Substitutions in a minibinder against ribosomal protein uL13

The target was large ribosomal subunit protein uL13 from Candidatus Roizmanbacteria.

Target sequence: MSNLTKITKPISVTDIQQAWHLVDMKGKVLGRELPRISTLLQGKHKPTYVPNIDSGDYVVVINASHLLLTGDKMNTKMYDHFSGYPGGLKKTKASDLLEHSPARMVVNGVGGMLPKNKLRDKRLARLFVFADDKHPYTAEFAKK

Starting binder sequence: DLINIYVDAAERQSDAYAKSVSPRILAEIKASIIRDLERAKRKREESEDDSDEKEGQIEALQIMINESTKRFNAARRQAQ

Modelled complex:
């Protein structure tokens, strides 16, 4: 009584449910929060996790301007980025980067925690970082 | 590298919300972000490279366009 599957050739497709997570960086050490954000973006917290299927959730990070670094890293840690010009590598001190682009600190840190594969950019696209507590995704967290 | 595009879009949106700009101005900023993302997507689609990353990058840009468009439509309704 099981011949129906032979008439169709079903491709098993995981029904992926994507949730929204809020991470408040106020008073939080960046290095301690990056693994949690990475896990959520990869979907590793889900029992249905499969490494080559894009099953990750959305993450909204708020108060990124209030993140902390351990020790004297705010004054000593340097961030690399390529400028818009060919061959341009620029180094920016963490304290300066936090003042001008805390989102870059978070995104670059999460990018370093994600496996470098074809899913990496899609996972990063579901990460939304805000310097203060104002963001446009309140409805996603107030679902009825 | 597409990370700079993602970060720039997030910064422009965060700055607009922090400054408490009017719904009309917010809608214009969101429309500008959408146009820049669509341009980046078309440029990636038209590239001659055939890397495995290309499809993933195009899909990532589409995710960002979809989210920005959702926010643009909400801001435009408030401006009316």

All structures and outcomes here came from computational prediction, and none was measured.

The first candidate made M64E and E67D in binder helix 3, where Met64 had rested on target Ala125 and Glu67 on target Phe128. In silico, the pair was expected to lower affinity. The variant could not be placed reliably. Charging a nonpolar contact, or shortening the reach to Phe128, may have been responsible.

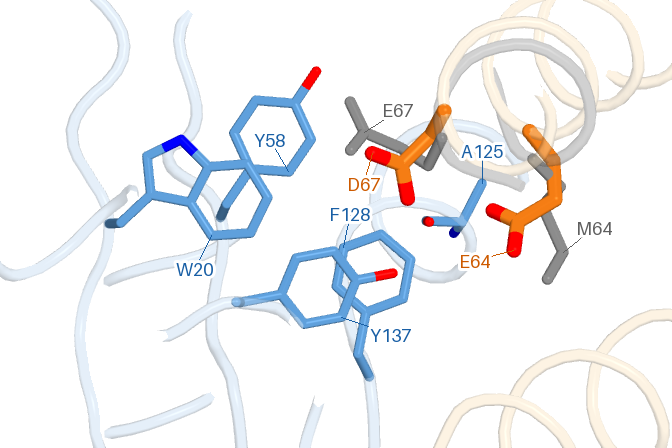
M64E and E67D overlaid on the earlier pose near target Ala125 and Phe128, with old side chains gray, new ones orange and target residues blue. Only one of the repeated predictions is pictured each time, with dashes for its possible hydrogen bonds; the text goes by what most predictions agree on, which may be fewer bonds.

Y6N and I63S replaced binder Tyr6, which lay against target Leu124, and Ile63, which met target Ala125 and Arg126. The predicted interaction suffered. No dependable pose emerged, plausibly because small polar side chains gave up hydrophobic packing against this target helix.

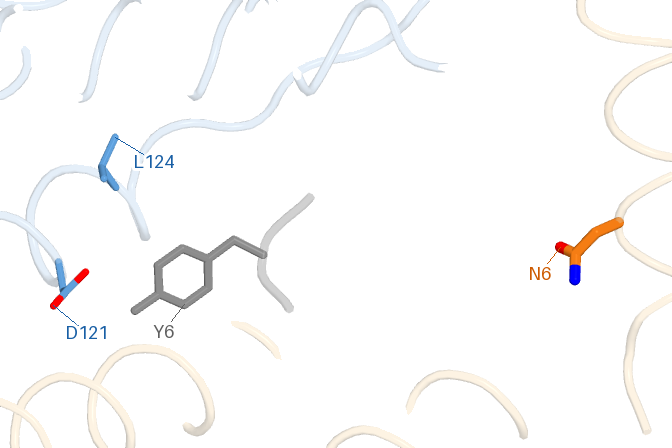
Y6N overlaid on the earlier pose beside target Asp121 and Leu124.

D52K and K70E reversed two binder charges. Asp52 had grazed target Lys118, while Lys70 had no steady partner. Judged against the running best, the computed effect was a reduction in binding. The placement was uncertain, though repulsion from target Lys118 could have contributed.

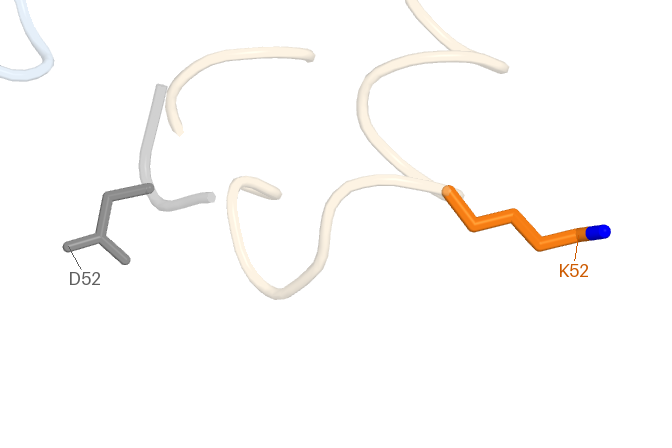
D52K overlaid on the earlier pose, with no target residue near enough to draw.

E11Y and G56K changed binder Glu11, hydrogen-bonded to target Ser101, and Gly56, which skimmed target Lys118, Asp121 and Lys122. Modelled affinity fell, and the binder had no clear position. Tyrosine may have disrupted the hydrogen bond, or the new lysine may have sat poorly near two target lysines.

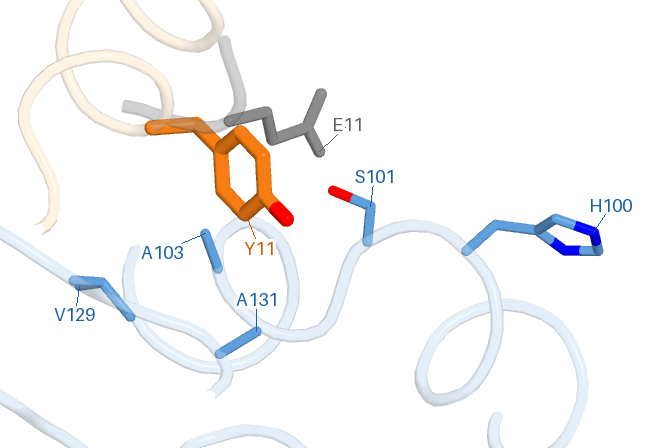
E11Y overlaid on the earlier pose near target His100, Ser101 and Ala103.

Y17W and D52S altered binder Tyr17, which leaned on target Pro136, and Asp52, at the fringe of target Lys118. The predicted interaction weakened. Without a trustworthy pose, contacts could not explain why, although tryptophan may have been too large beside the proline.

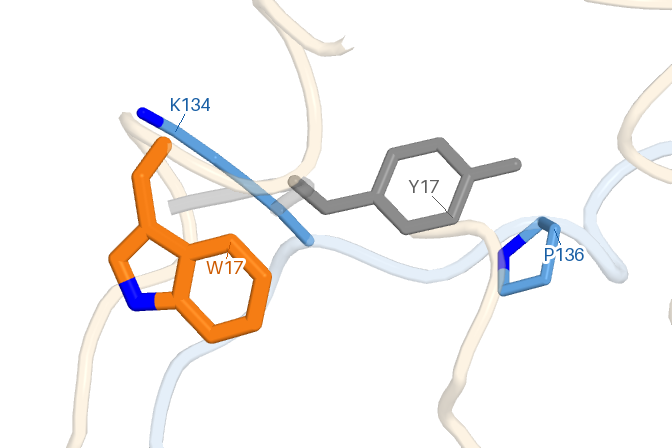
Y17W overlaid on the earlier pose beside target Lys134 and Pro136.

The next candidate carried Y6M and I63F, at the binder positions facing target Leu124 and target Ala125 and Arg126, respectively. The result was a reduction in computed binding, with no well-defined arrangement. Both new side chains were hydrophobic, suggesting that shape also mattered at one or both sites.

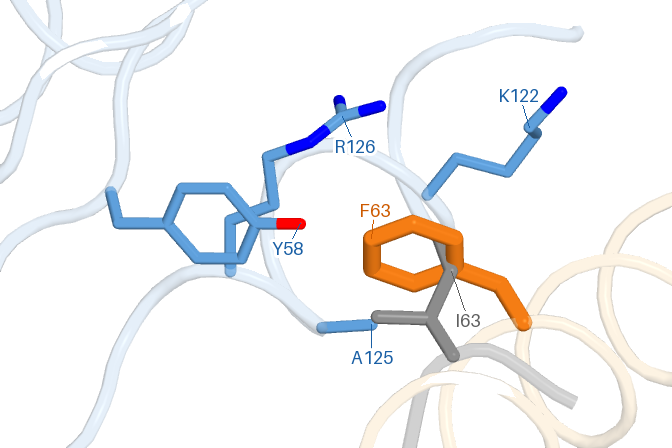
I63F among target Tyr58, Lys122, Ala125 and Arg126.

V7F and E11R replaced binder Val7, nestled against target Arg104 and Val107, and Glu11, the partner of target Ser101. The substitutions were predicted to lower affinity. New contacts could not be assigned, but phenylalanine may have crowded the valine's site, and target Arg104 may have repelled the arginine.

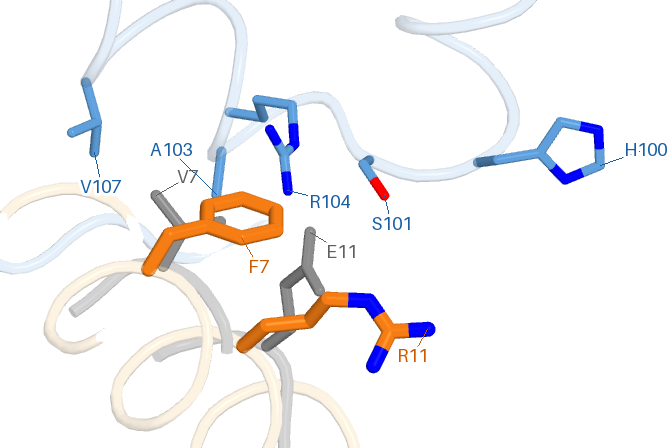
V7F and E11R near target Ser101, Arg104 and Val107.

Y6L and R71H changed binder Tyr6, on target Leu124, and Arg71, which touched target Pro136 and Tyr137 and formed a salt bridge with Glu140. The modelled interaction benefited, and this candidate became the running best. Leu6 and His71 kept the packing partners, the salt bridge disappeared, and binder Ser20 and the Ala18 backbone gained hydrogen bonds to target Lys134. More compact side chains may have let the helices settle better, though neither substitution was tested alone.

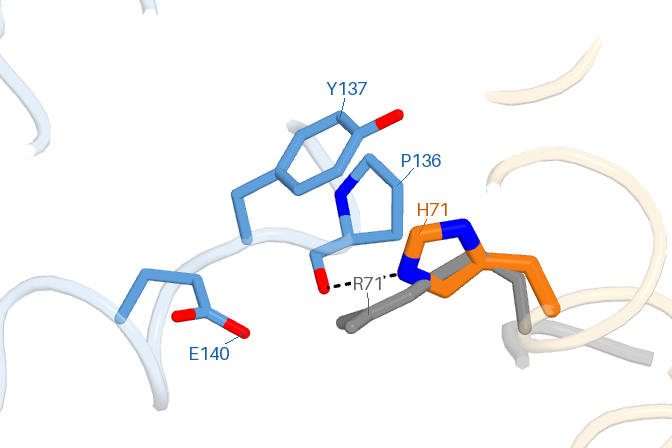
R71H beside target Pro136, Tyr137 and Glu140.

On that background, A10N and Q13E replaced binder Ala10, which brushed target Ala103, Val107 and Val129, and Gln13, which lay on target Phe130. In silico, affinity was about unchanged, and the pair was not kept. Asn10 hydrogen-bonded to the target Val129 backbone and Glu13 shifted to target Pro136, while binder Gln57 lost its hydrogen bond to target Asp121. Gains and losses may have cancelled.

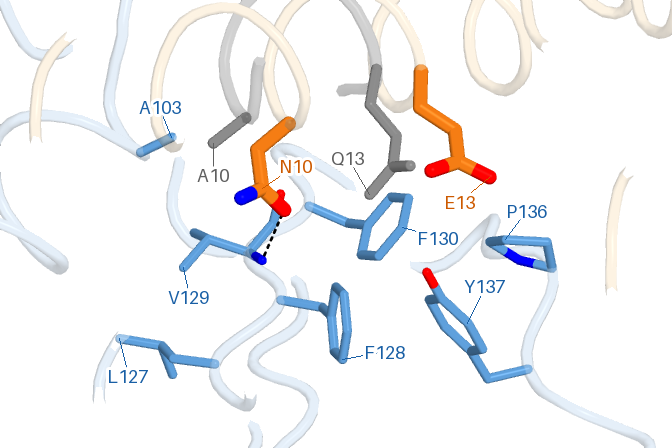
A10N and Q13E near target Val129, Phe130 and Pro136.

A60Q and K70Y altered binder Ala60, tucked against target Asp121 and Lys122, and Lys70, now just within reach of target Glu140. The pair was expected to lower affinity sharply. No reliable pose remained, perhaps because glutamine could not fit where alanine had approached the target helix so closely.

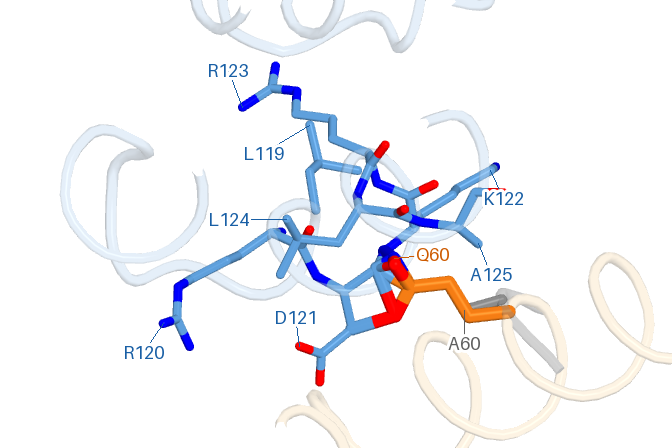
A60Q near target Asp121, Lys122 and Ala125.

I3W and Q13M changed binder Ile3, then in light contact with target Val107, Asn108, Arg120 and Leu124, and Gln13, on target Phe130. The predicted interaction suffered. Met13 stayed on Phe130, while Trp3 packed more broadly and hydrogen-bonded to Asn108. However, binder Leu6 left Leu124, and binder Ala18 and Gln57 lost hydrogen bonds, suggesting that the large ring displaced other contacts.

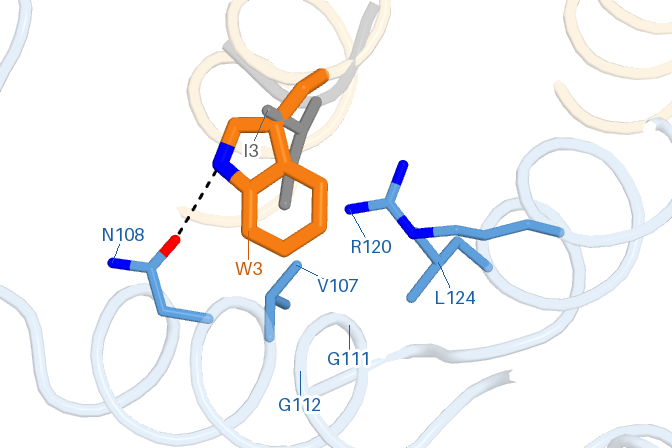
I3W among target Asn108, Gly111, Arg120 and Leu124.

S14N and E67R replaced binder Ser14, hydrogen-bonded to the target Ala131 backbone, and Glu67, on target Phe128. Against the running best, computed binding was reduced. Asn14 kept the backbone bond, and Arg67 added contact with target Trp20 and a salt bridge to target Glu140. Binder Ser20 lost its bond to target Lys134, but otherwise the contacts did not explain the decline.

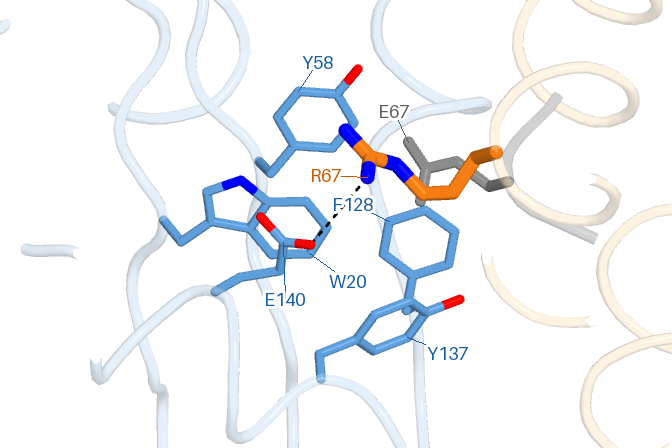
E67R near target Trp20, Phe128 and Glu140.

N4G and E11W removed binder Asn4, then touching target Phe82, and Glu11, which bonded to target Ser101 and paired with target Arg104. Predicted affinity dropped steeply, and the binder's position became uncertain. Glycine may have loosened helix 1, and tryptophan could not have replaced the salt bridge.

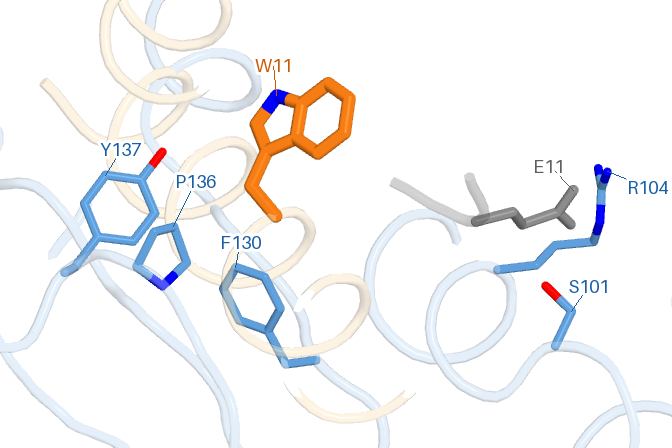
E11W overlaid on the earlier pose, with target Ser101, Arg104 and Phe130.

A10N and K70R changed two loosely engaged binder residues, Ala10 near target Ala103, Val107 and Val129, and Lys70 near target Glu140. The modelled interaction benefited greatly, and both substitutions joined the running best. Asn10 again bonded to the Val129 backbone, Arg70 formed a salt bridge with Glu140, and binder Asp52 settled against target Lys118. Since A10N had been neutral alongside Q13E, either Arg70 supplied much of the gain or Glu13 had masked a benefit from Asn10.

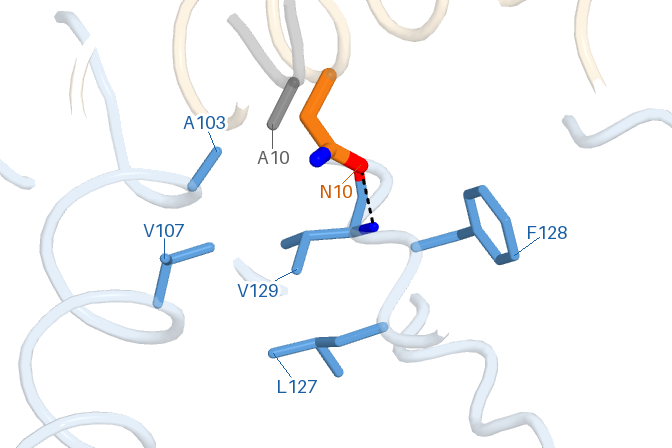
A10N beside target Leu127, Phe128 and Val129.

I3Y and E67A replaced binder Ile3, now seated on target Leu124, and Glu67, on target Phe128. The computed effect on binding was a large reduction. Both contacts persisted and Tyr3 also reached target Asn108, while binder Gln57 slipped off target Asp121. These shifts hardly explained so large a loss, though alanine probably covered less of Phe128.

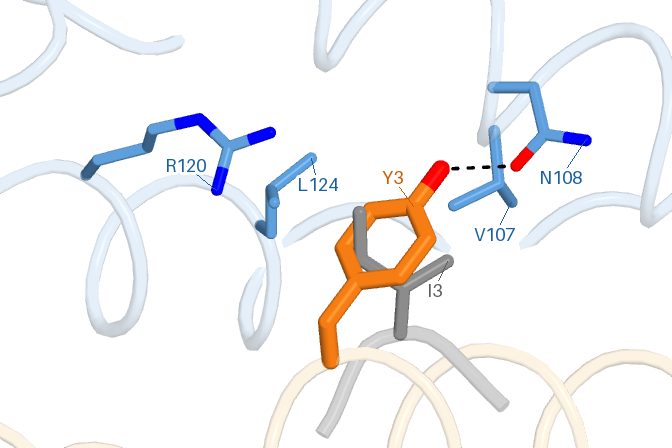
I3Y near target Asn108, Arg120 and Leu124.

N10W and Y17W altered binder Asn10, bonded to the target Val129 backbone, and Tyr17, which lay against target Phe130, Lys134 and Pro136. In silico, affinity was expected to fall far below that of the running best. No credible placement was found. Tryptophan at position 10 probably sacrificed the hydrogen bond and crowded the target strand, although Y17W had also appeared in an earlier unfavorable pair.

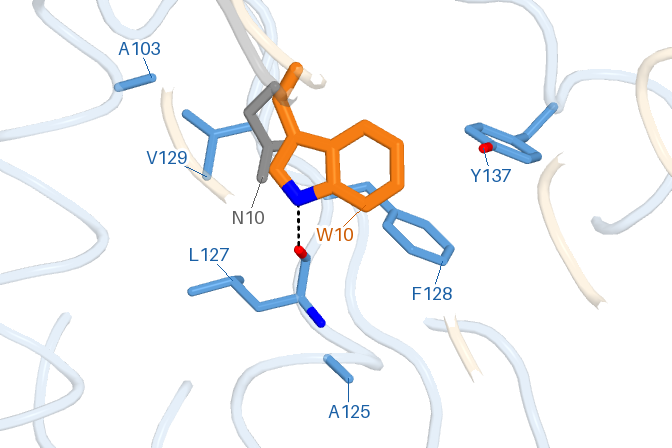
N10W near target Ala103, Leu127, Phe128 and Val129.

The best design overall carried Y6L, A10N, K70R and R71H, and was predicted to bind far better than the start, with a confidently modelled interface.

Final binder sequence: DLINILVDANERQSDAYAKSVSPRILAEIKASIIRDLERAKRKREESEDDSDEKEGQIEALQIMINESTRHFNAARRQAQ

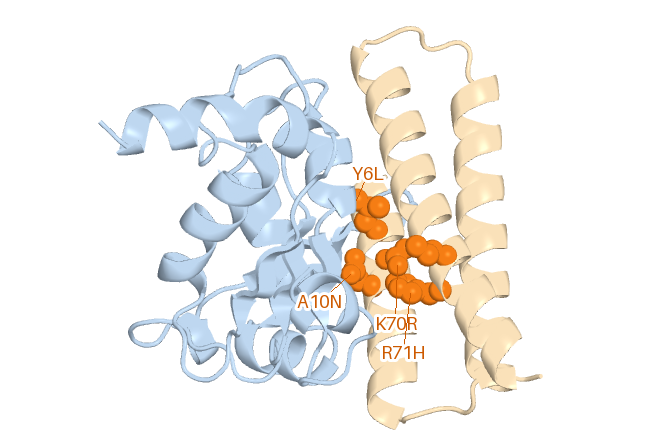
The whole final complex, with the target pale blue, the binder pale orange and the side chains changed from the start as orange spheres.

For this target, the predictions favored compact nonpolar side chains on binder helices 1 and 3: Ile3 and Leu6 on target Leu124, Val7 on target Arg104 and Val107, a small Ala60 against target Asp121 and Lys122, and Ile63 and Met64 over target Ala125. Around these they favored polar groups with specific partners: binder Asn10 and Ser14 for the target backbone at Val129 and Ala131, Glu11 for target Ser101, and Arg70 for target Glu140. Binder Tyr17 and His71 supplied rings against target Pro136, and Glu67 lay along target Phe128.

The predictions disfavored candidates with larger aromatics at binder positions 3, 7, 10, 11, 17 or 63, polar replacements at 6, 60, 63 or 64, or any tested replacement of Glu11, Asp52 or Glu67. Because substitutions came in pairs, each positional preference remained an inference, and added contacts alone did not ensure better predicted binding.